# Designing a minibinder against a Phytohabitans nitroreductase

The surface covered on this Phytohabitans nitroreductase consisted of a largely hydrophobic helix near the N-terminus, the loops at either end of it, and a neighbouring strand and loop that offered hydrogen bonds. A 64-residue minibinder lay across it, using its second and third helices.

Target sequence: MASGDGSGRHTALVDRLVLTALRTPVLNAVLDHGLCQLRYRGRRTGRPVALPVQYARHGADVVVYVGAAAGKSWWRNFATPYPVEVEVRGERYTGIGRLVRAGTPDRARISDIYRGQHPRARFVDTDPFVHIALRPERGRQA

Starting binder sequence: SLFEDAYRELAEQLSDEEAKRDFEYLYRKLKPIYDIKYKNASPEMREKIAESFIMLLEVFVNAV

The predicted pose of the binder on its target:
């Protein structure tokens, strides 16, 4: 089978990306809900990275699921806590990214945040999340 | 071909056959939308439109 028919495992993501394309001609300054760029310096290279991802947010928690993580390298940058910016809708938010693996205390909470915005998401135990704790803003206890 | 070249390069990063099929499906849905946007755009906007196309493909590859 050379092409999918819209019934594949990643159909919800495909639909979101197609809807984003229909809504706006340019993404550089404005992304839809659930899409952002992660910006950081690669630990091994020292070079700037801009990584477009699907994310979810609850308060100061930004969460990214790393699908098929064994075949990817970018998430290893967060094996220990590491500075990262989240860029969305033309704004940059600074934070600290870390891995959340299966069997850790936070895994259930982090996965719930992601599923709250992406209710059809399915997770594999061997795939981590990247959790970004955004820097506290003034007026948290207004 | 700019769009096709980007698609082929990014597809090489996928190892799962189901992900490759869904990525091809994504490309087939996005390309006609972006061909129209690109054709109708001013020269200044064409670069930004192409970058946006590539960014959407990158979101998929990074997510799956």
């Amino acid at each position: 089978m050379a092409s999918g028919d819209g019934s594949g495992r990643h159909t919800a993501l495909v639909d979101r990306l197609v809807l984003t394309a229909l809504r706006t001609p340019v993404l550089n300054a404005v992304l839809d809900h659930g899409l952002c760029q992660l910006r950081y310096r690669g630990r091994r290279t020292g070079r700037p990275v801009a990584l477009p991802v699907q994310y979810a947010r609850h308060g100061a928690d930004v969460v990214v699921y790393v699908g098929a993580a064994a075949g990817k390298s970018w998430w290893r940058n967060f094996a220990t806590p590491y500075p990262v910016e989240v860029e969305v809708r033309g704004e940059r938010y600074t934070g600290i990214g870390r891995l959340v693996r299966a069997g850790t205390p936070d895994r259930a909470r982090i996965s719930d945040i992601y599923r709250g915005q992406h209710p059809r998401a399915r997770f594999v135990d061997t795939d981590p999340f990247v959790h970004i704790a955004l820097r506290p803003e003034r007026g948290r206890q207004a | 071909s700019l769009f096709e070249d980007a698609y082929r390069e990014l597809a090489e990063q996928l190892s799962d056959e189901e992900a490759k099929r869904d990525f091809e499906y994504l490309y087939r849905k996005l390309k006609p939308i972006y061909d129209i946007k690109y054709k109708n755009a001013s020269p200044e906007m064409r670069e930004k439109i192409a970058e946006s196309f590539i960014m959407l493909l990158e979101v998929f590859v990074n997510a799956v």

All structures and binding outcomes described here came from computation, not from measurement.

## The central helix and its borders

The first step combined L30->I and A63->S. Binder L30, in helix 2, had rested on target V18, while A63, ending helix 3, shared a backbone hydrogen bond with target G67. Predicted affinity rose, and both replacements were carried forward. I30 reached target A21 as well as V18, and S63 added a hydrogen bond to the backbone of target Q54. Either the wider packing or the new hydroxyl could have been responsible.

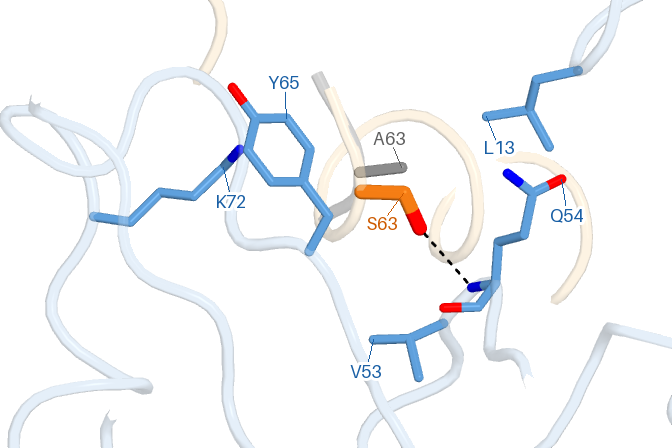
A63->S beside target V53, Q54 and Y65, with the old side chain gray, the new one orange and target residues blue. In every panel, a dashed line is a polar contact in that particular model; some don't hold up in repeat predictions, and the text doesn't count them.

Next came I33->Q and L56->Y, at binder positions that had covered target A21 and L22, and T20 and A21, respectively. The variant ranked far worse than the best design so far and could not be placed reliably on the target. A polar amide and a bulky ring may both have suited this close hydrophobic fit poorly.

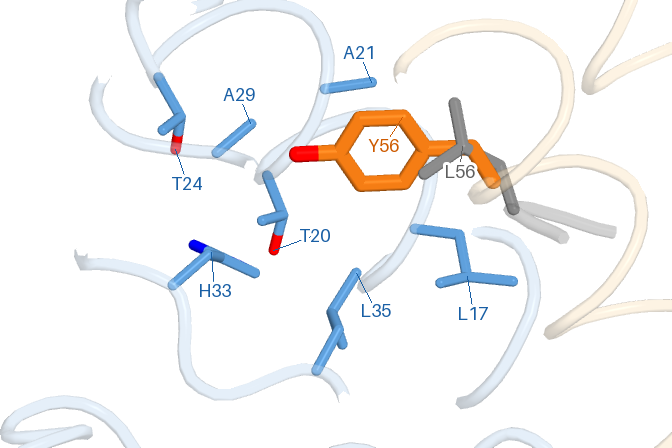
L56->Y among target L17, T20 and A21.

I33->M revisited the contact with target A21 and L22, together with K37->Y, whose lysine had touched target P25 and hydrogen-bonded to the backbone of A21 and T24. The calculation strongly disfavored the pair and gave no dependable structure. Tyrosine may have been unable to reproduce the flexible lysine's bonds at the end of the target helix.

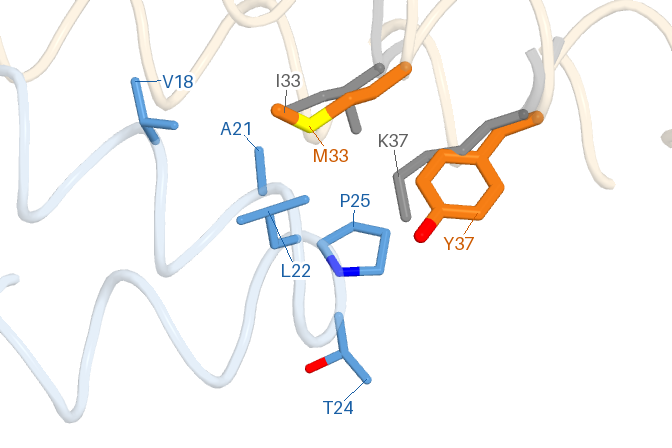
K37->Y and I33->M near target A21, L22, T24 and P25.

V61->W and N62->W altered the end of binder helix 3, where V61 had grazed target K72, and N62 had met target L51 and bonded to the backbone of P52. Predicted affinity fell sharply, and the binding geometry was uncertain. Two indole rings probably crowded the strand and sacrificed the asparagine's hydrogen bond.

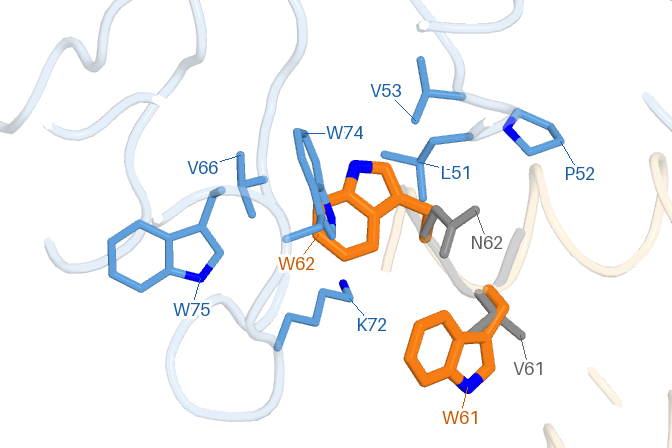
N62->W and V61->W laid onto the earlier design's pose, near target L51, P52 and K72.

The following step made R21->K and V64->A. Binder R21 had only brushed target A2, whereas the terminal V64 lay against target H10 and bonded through its backbone to K72. This design was predicted to bind better, and both replacements were kept. K21 had no lasting contact, and A64 retained both of valine's interactions. Elsewhere, binder D22 gained a hydrogen bond to target H10, binder F53 met target A21 as Y34 left it, and binder K37 exchanged its backbone partner A21 for L22. A smaller terminus may have let the binder settle differently, although neither replacement was tested alone.

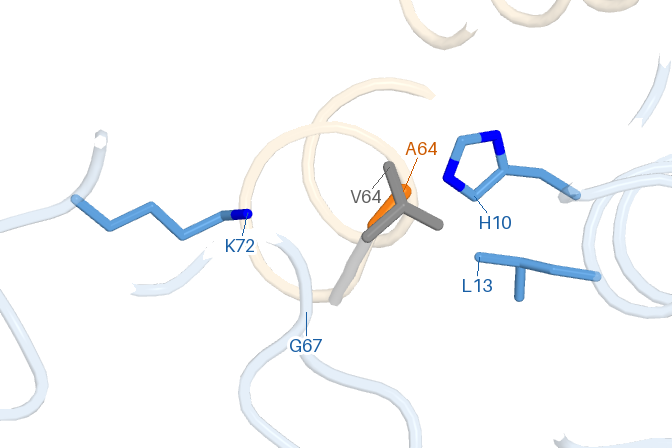
V64->A beside target H10, G67 and K72.

## The loop after the target helix

M45->Y and S52->R both lay in binder helix 3. M45 had skimmed target V26, while S52 sat against V26 and L27 and hydrogen-bonded to the L27 backbone. The variant came out far behind in the prediction. Y45 spread along target V26 to A29 and formed backbone bonds there, but R52 touched only A29. Losing the small serine's close fit may have outweighed the added contacts.

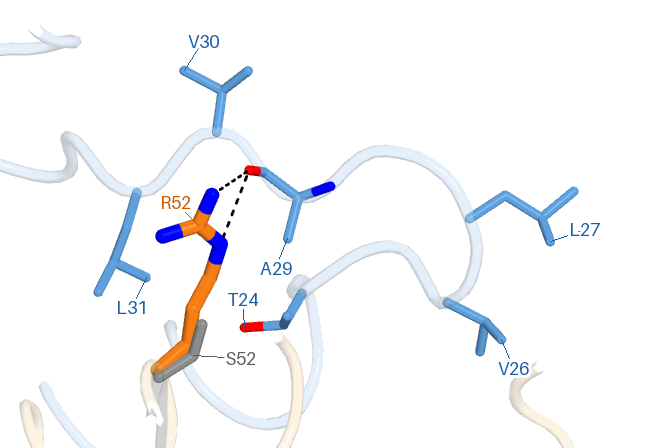
S52->R near target V26, L27 and A29.

S52->A changed the same loop contact, paired with M55->A, whose methionine had leaned on target P52. The design was predicted to bind far worse, with no trustworthy placement. Alanine offers neither a hydroxyl nor methionine's reach, so helix 3 may have lost support at both loop and strand.

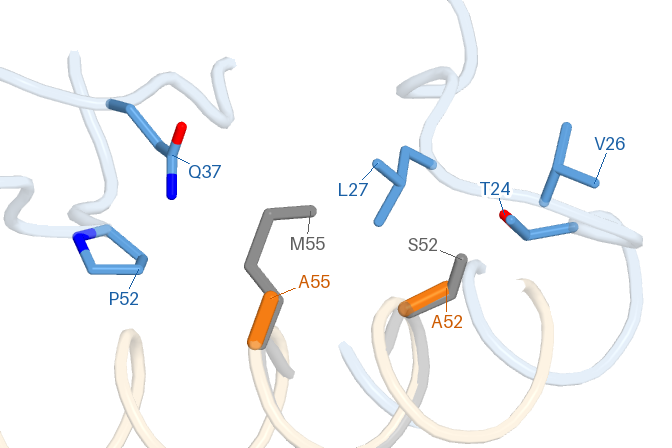
S52->A and M55->A laid onto the earlier design's pose, near target V26, L27 and P52.

## The helix face and the N-terminal loop

I33->Q was then combined with F60->Y. Binder I33 had covered target A21 and L22, and F60 had nestled among target H10, L13, V14 and L17. The pair ranked worse. Q33 kept only L22, and both Y60 and binder A64 lost target H10. Added polarity at two hydrophobic contacts was a plausible cause.

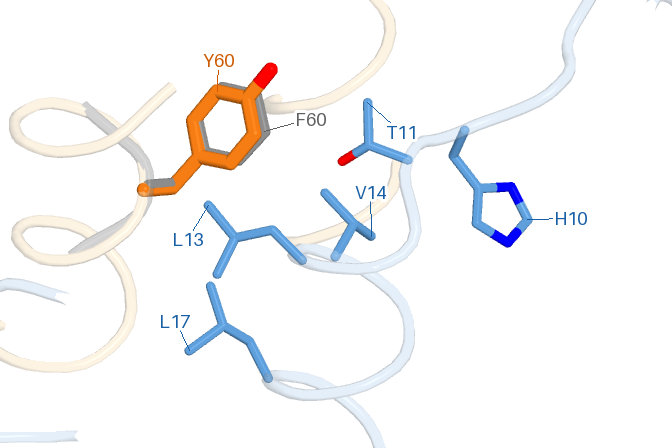
F60->Y among target H10, L13, V14 and L17.

Another step joined E58->K, at a binder residue resting on target P52, with F60->L, at the ring spanning target H10 to L17. Predicted affinity dropped steeply, and no convincing complex emerged. Leucine may have underfilled the ring's site, though the charge reversal could also have contributed.

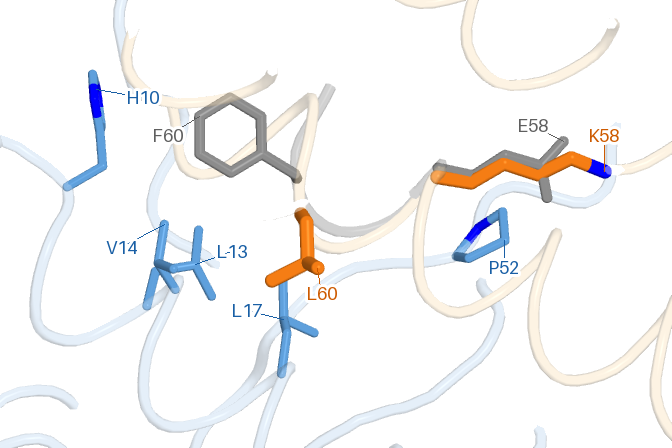
F60->L and E58->K laid onto the earlier design's pose, near target H10, L17 and P52.

I30->L restored the starting residue where isoleucine had touched target V18 and A21, and F53->S replaced a ring that also met A21. The ranking was essentially unchanged, so the best design so far stayed. L30 touched only V18 and S53 had no steady partner, while binder K37 shifted its bonding back to target A21 and T24. The extra packing on A21 seemed dispensable, pointing tentatively to S63 as the source of the first step's gain.

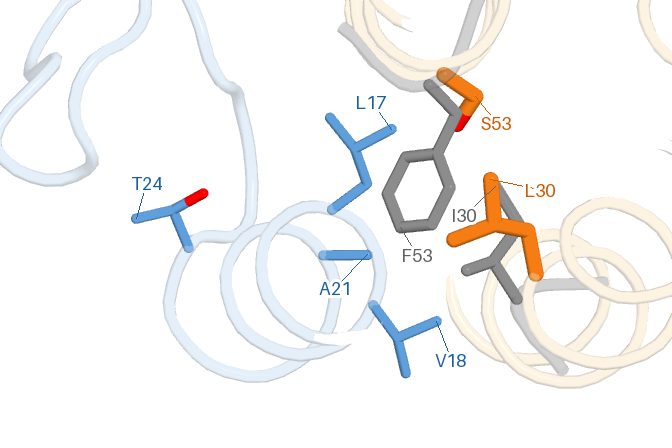
I30->L and F53->S near target V18 and A21.

E51->R changed a binder residue with no regular target contact, and A64->I enlarged the terminus beside target H10 and K72. The calculation disfavored this variant. R51 remained unengaged, I64 kept alanine's interactions, and the backbone of binder V61 gained a bond to K72. These contacts did not explain the decline, though it agreed with a preference for a small terminal residue.

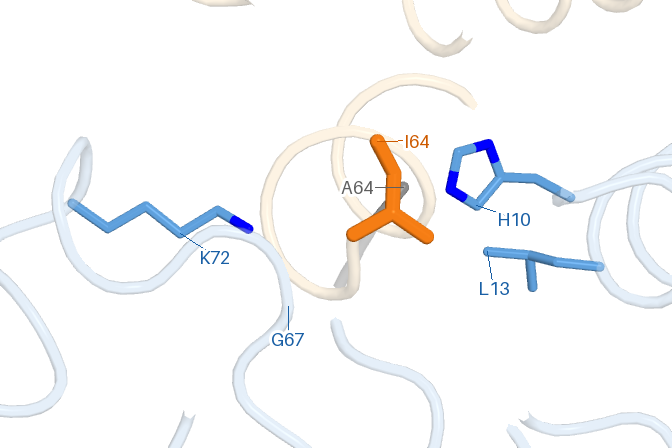
A64->I beside target H10, G67 and K72.

D22->S came with I49->M. Binder D22, in helix 2, had lain against target G8 and H10, bonding to the R9 and H10 backbone and the H10 side chain; I49 had scarcely reached target P25. Predicted affinity held about level, and neither replacement was adopted. S22 merely touched H10, but M49 settled on P25 and binder E18 picked up a bond to H10, possibly compensating.

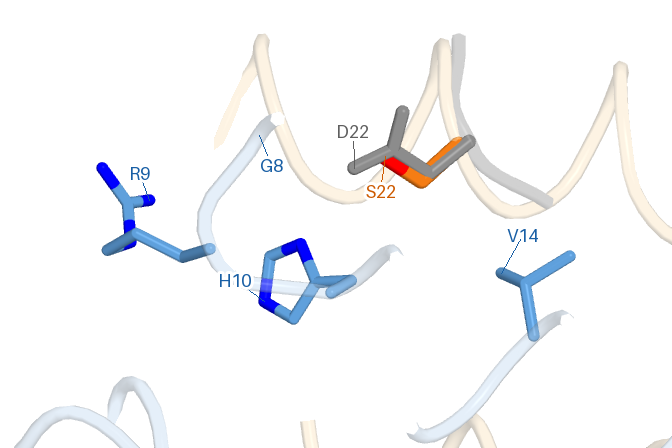
D22->S near target G8, R9 and H10.

A19->L and F60->S were tried together, where binder A19 had grazed target H10 and F60 had covered H10, L13, V14 and L17. The design ranked far worse and had no reliable bound arrangement. Serine probably left that hydrophobic patch unfilled, although crowding by the new leucine could not be excluded.

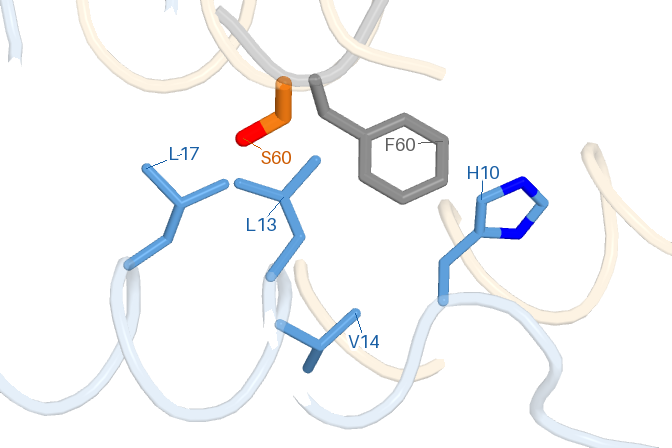
F60->S laid onto the earlier design's pose, among target H10, L13, V14 and L17.

With I49->F and L56->K, a glancing contact on target P25 changed alongside close packing on target L17, T20 and A21. Predicted binding was much weaker, and the complex could not be modelled with confidence. Burying lysine's charge against the helix was the likelier cost.

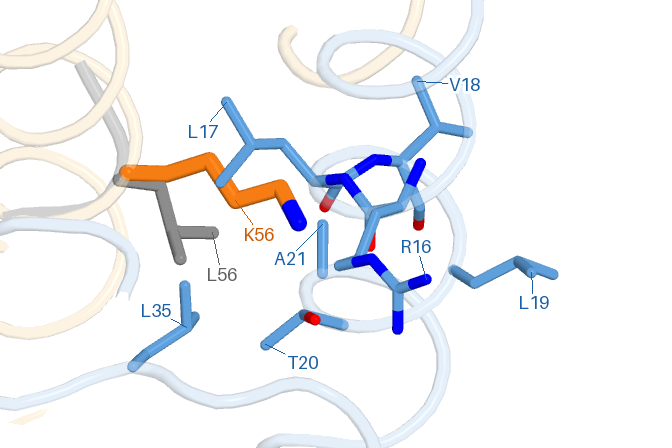
L56->K laid onto the earlier design's pose, near target L17, T20 and A21.

F53->L and L56->V shortened two binder residues that had shared target A21, with L56 also on L17 and T20. They came out behind in the prediction. L53 touched target A21 and T24, V56 lost A21, and binder F60 and A64 both left target H10. Smaller side chains may have shifted the seating of helix 3.

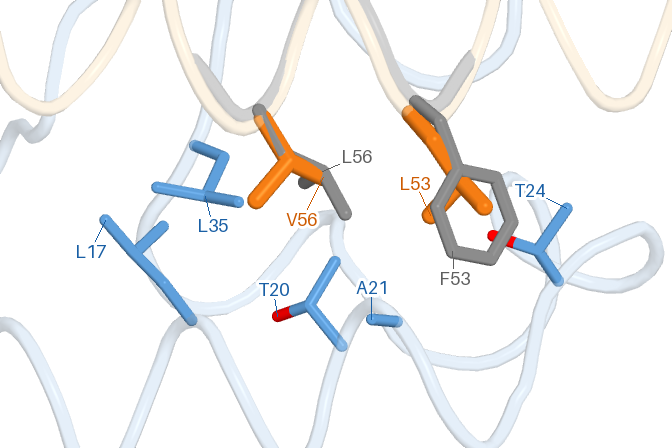
L56->V and F53->L near target L17, T20, A21 and T24.

## The helix–strand groove and the polar rim

E18->Q was paired with V59->A. Binder E18 had formed a salt bridge with target R9, and V59 had sat among target L17, L35, P52, V53 and Q54. A large fall in predicted affinity followed. Q18 hardly reached R9, A59 kept only P52, and contacts with target H10 thinned. Alanine probably left a gap between helix and strand.

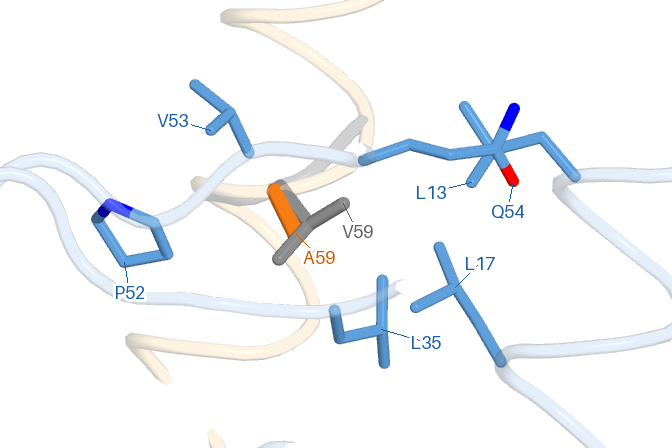
V59->A among target L17, L35, P52, V53 and Q54.

E18->L also replaced the salt-bridge partner of target R9, this time with E51->P at a helix 3 position lacking steady contact. The variant ranked about the same and was not retained. L18 still lay against R9, binder D16 and M55 reached target A68 and L31 respectively, and binder D22 lost its bond to the H10 side chain. The salt bridge thus appeared optional, suggesting that V59->A had caused most of the preceding loss.

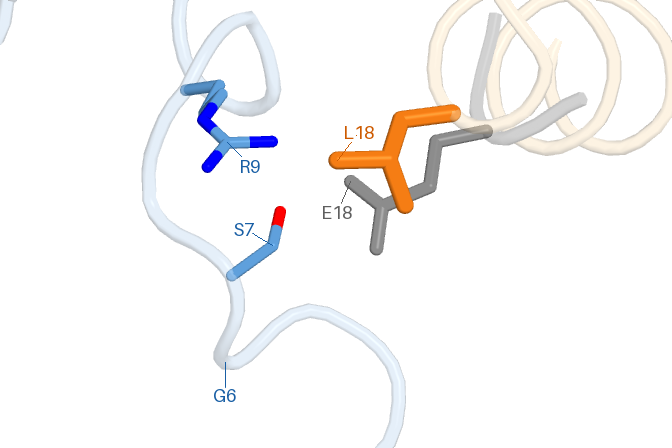
E18->L near target G6, S7 and R9.

D22->Q lengthened the binder residue bonded to target R9 and H10, while L56->I moved the branch point of the side chain on target L17, T20 and A21. The pair was predicted to bind worse. Q22 bonded to the backbone of target R9 and T11, I56 traded target T20 for V30, and binder L26 and F53 lost target V14 and A21 respectively. Even similar side chains may have disturbed the fit along the helix.

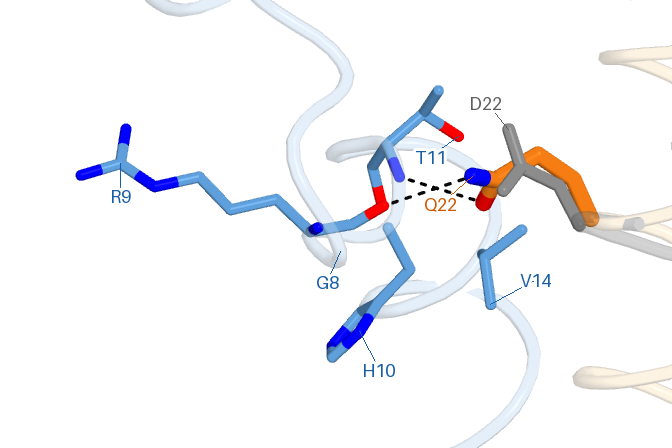
D22->Q near target R9, H10 and T11.

## The whole interface

The best design overall carried R21->K, L30->I, A63->S and V64->A. It ranked far better than the starting binder, and its interface was predicted with confidence.

Final binder sequence: SLFEDAYRELAEQLSDEEAKKDFEYLYRKIKPIYDIKYKNASPEMREKIAESFIMLLEVFVNSA

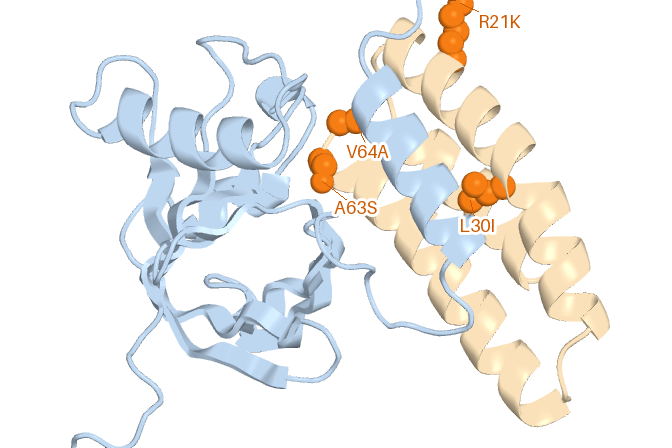
The final complex, with the target pale blue, the binder pale orange and side chains that differ from the start as orange spheres.

The predictions favored a closely fitted hydrophobic core on the binder: leucine at 56 against target L17, T20 and A21, valine at 59 between helix and strand, phenylalanine at 60 over target H10 to L17, and isoleucine at 33 on target A21 and L22. Around it they favored polar side chains that bonded to the target backbone, namely binder K37, S52, N62 and S63, and a small residue at 64. Binder positions 18, 22, 30, 49, 51 and 53 each tolerated at least one replacement.

Because replacements always came in pairs, these assignments remained inferences. The calculation disfavored designs that put polar or charged groups in the core, shrank or reshaped its side chains, or placed bulky residues at binder positions 37, 52, 61 and 62.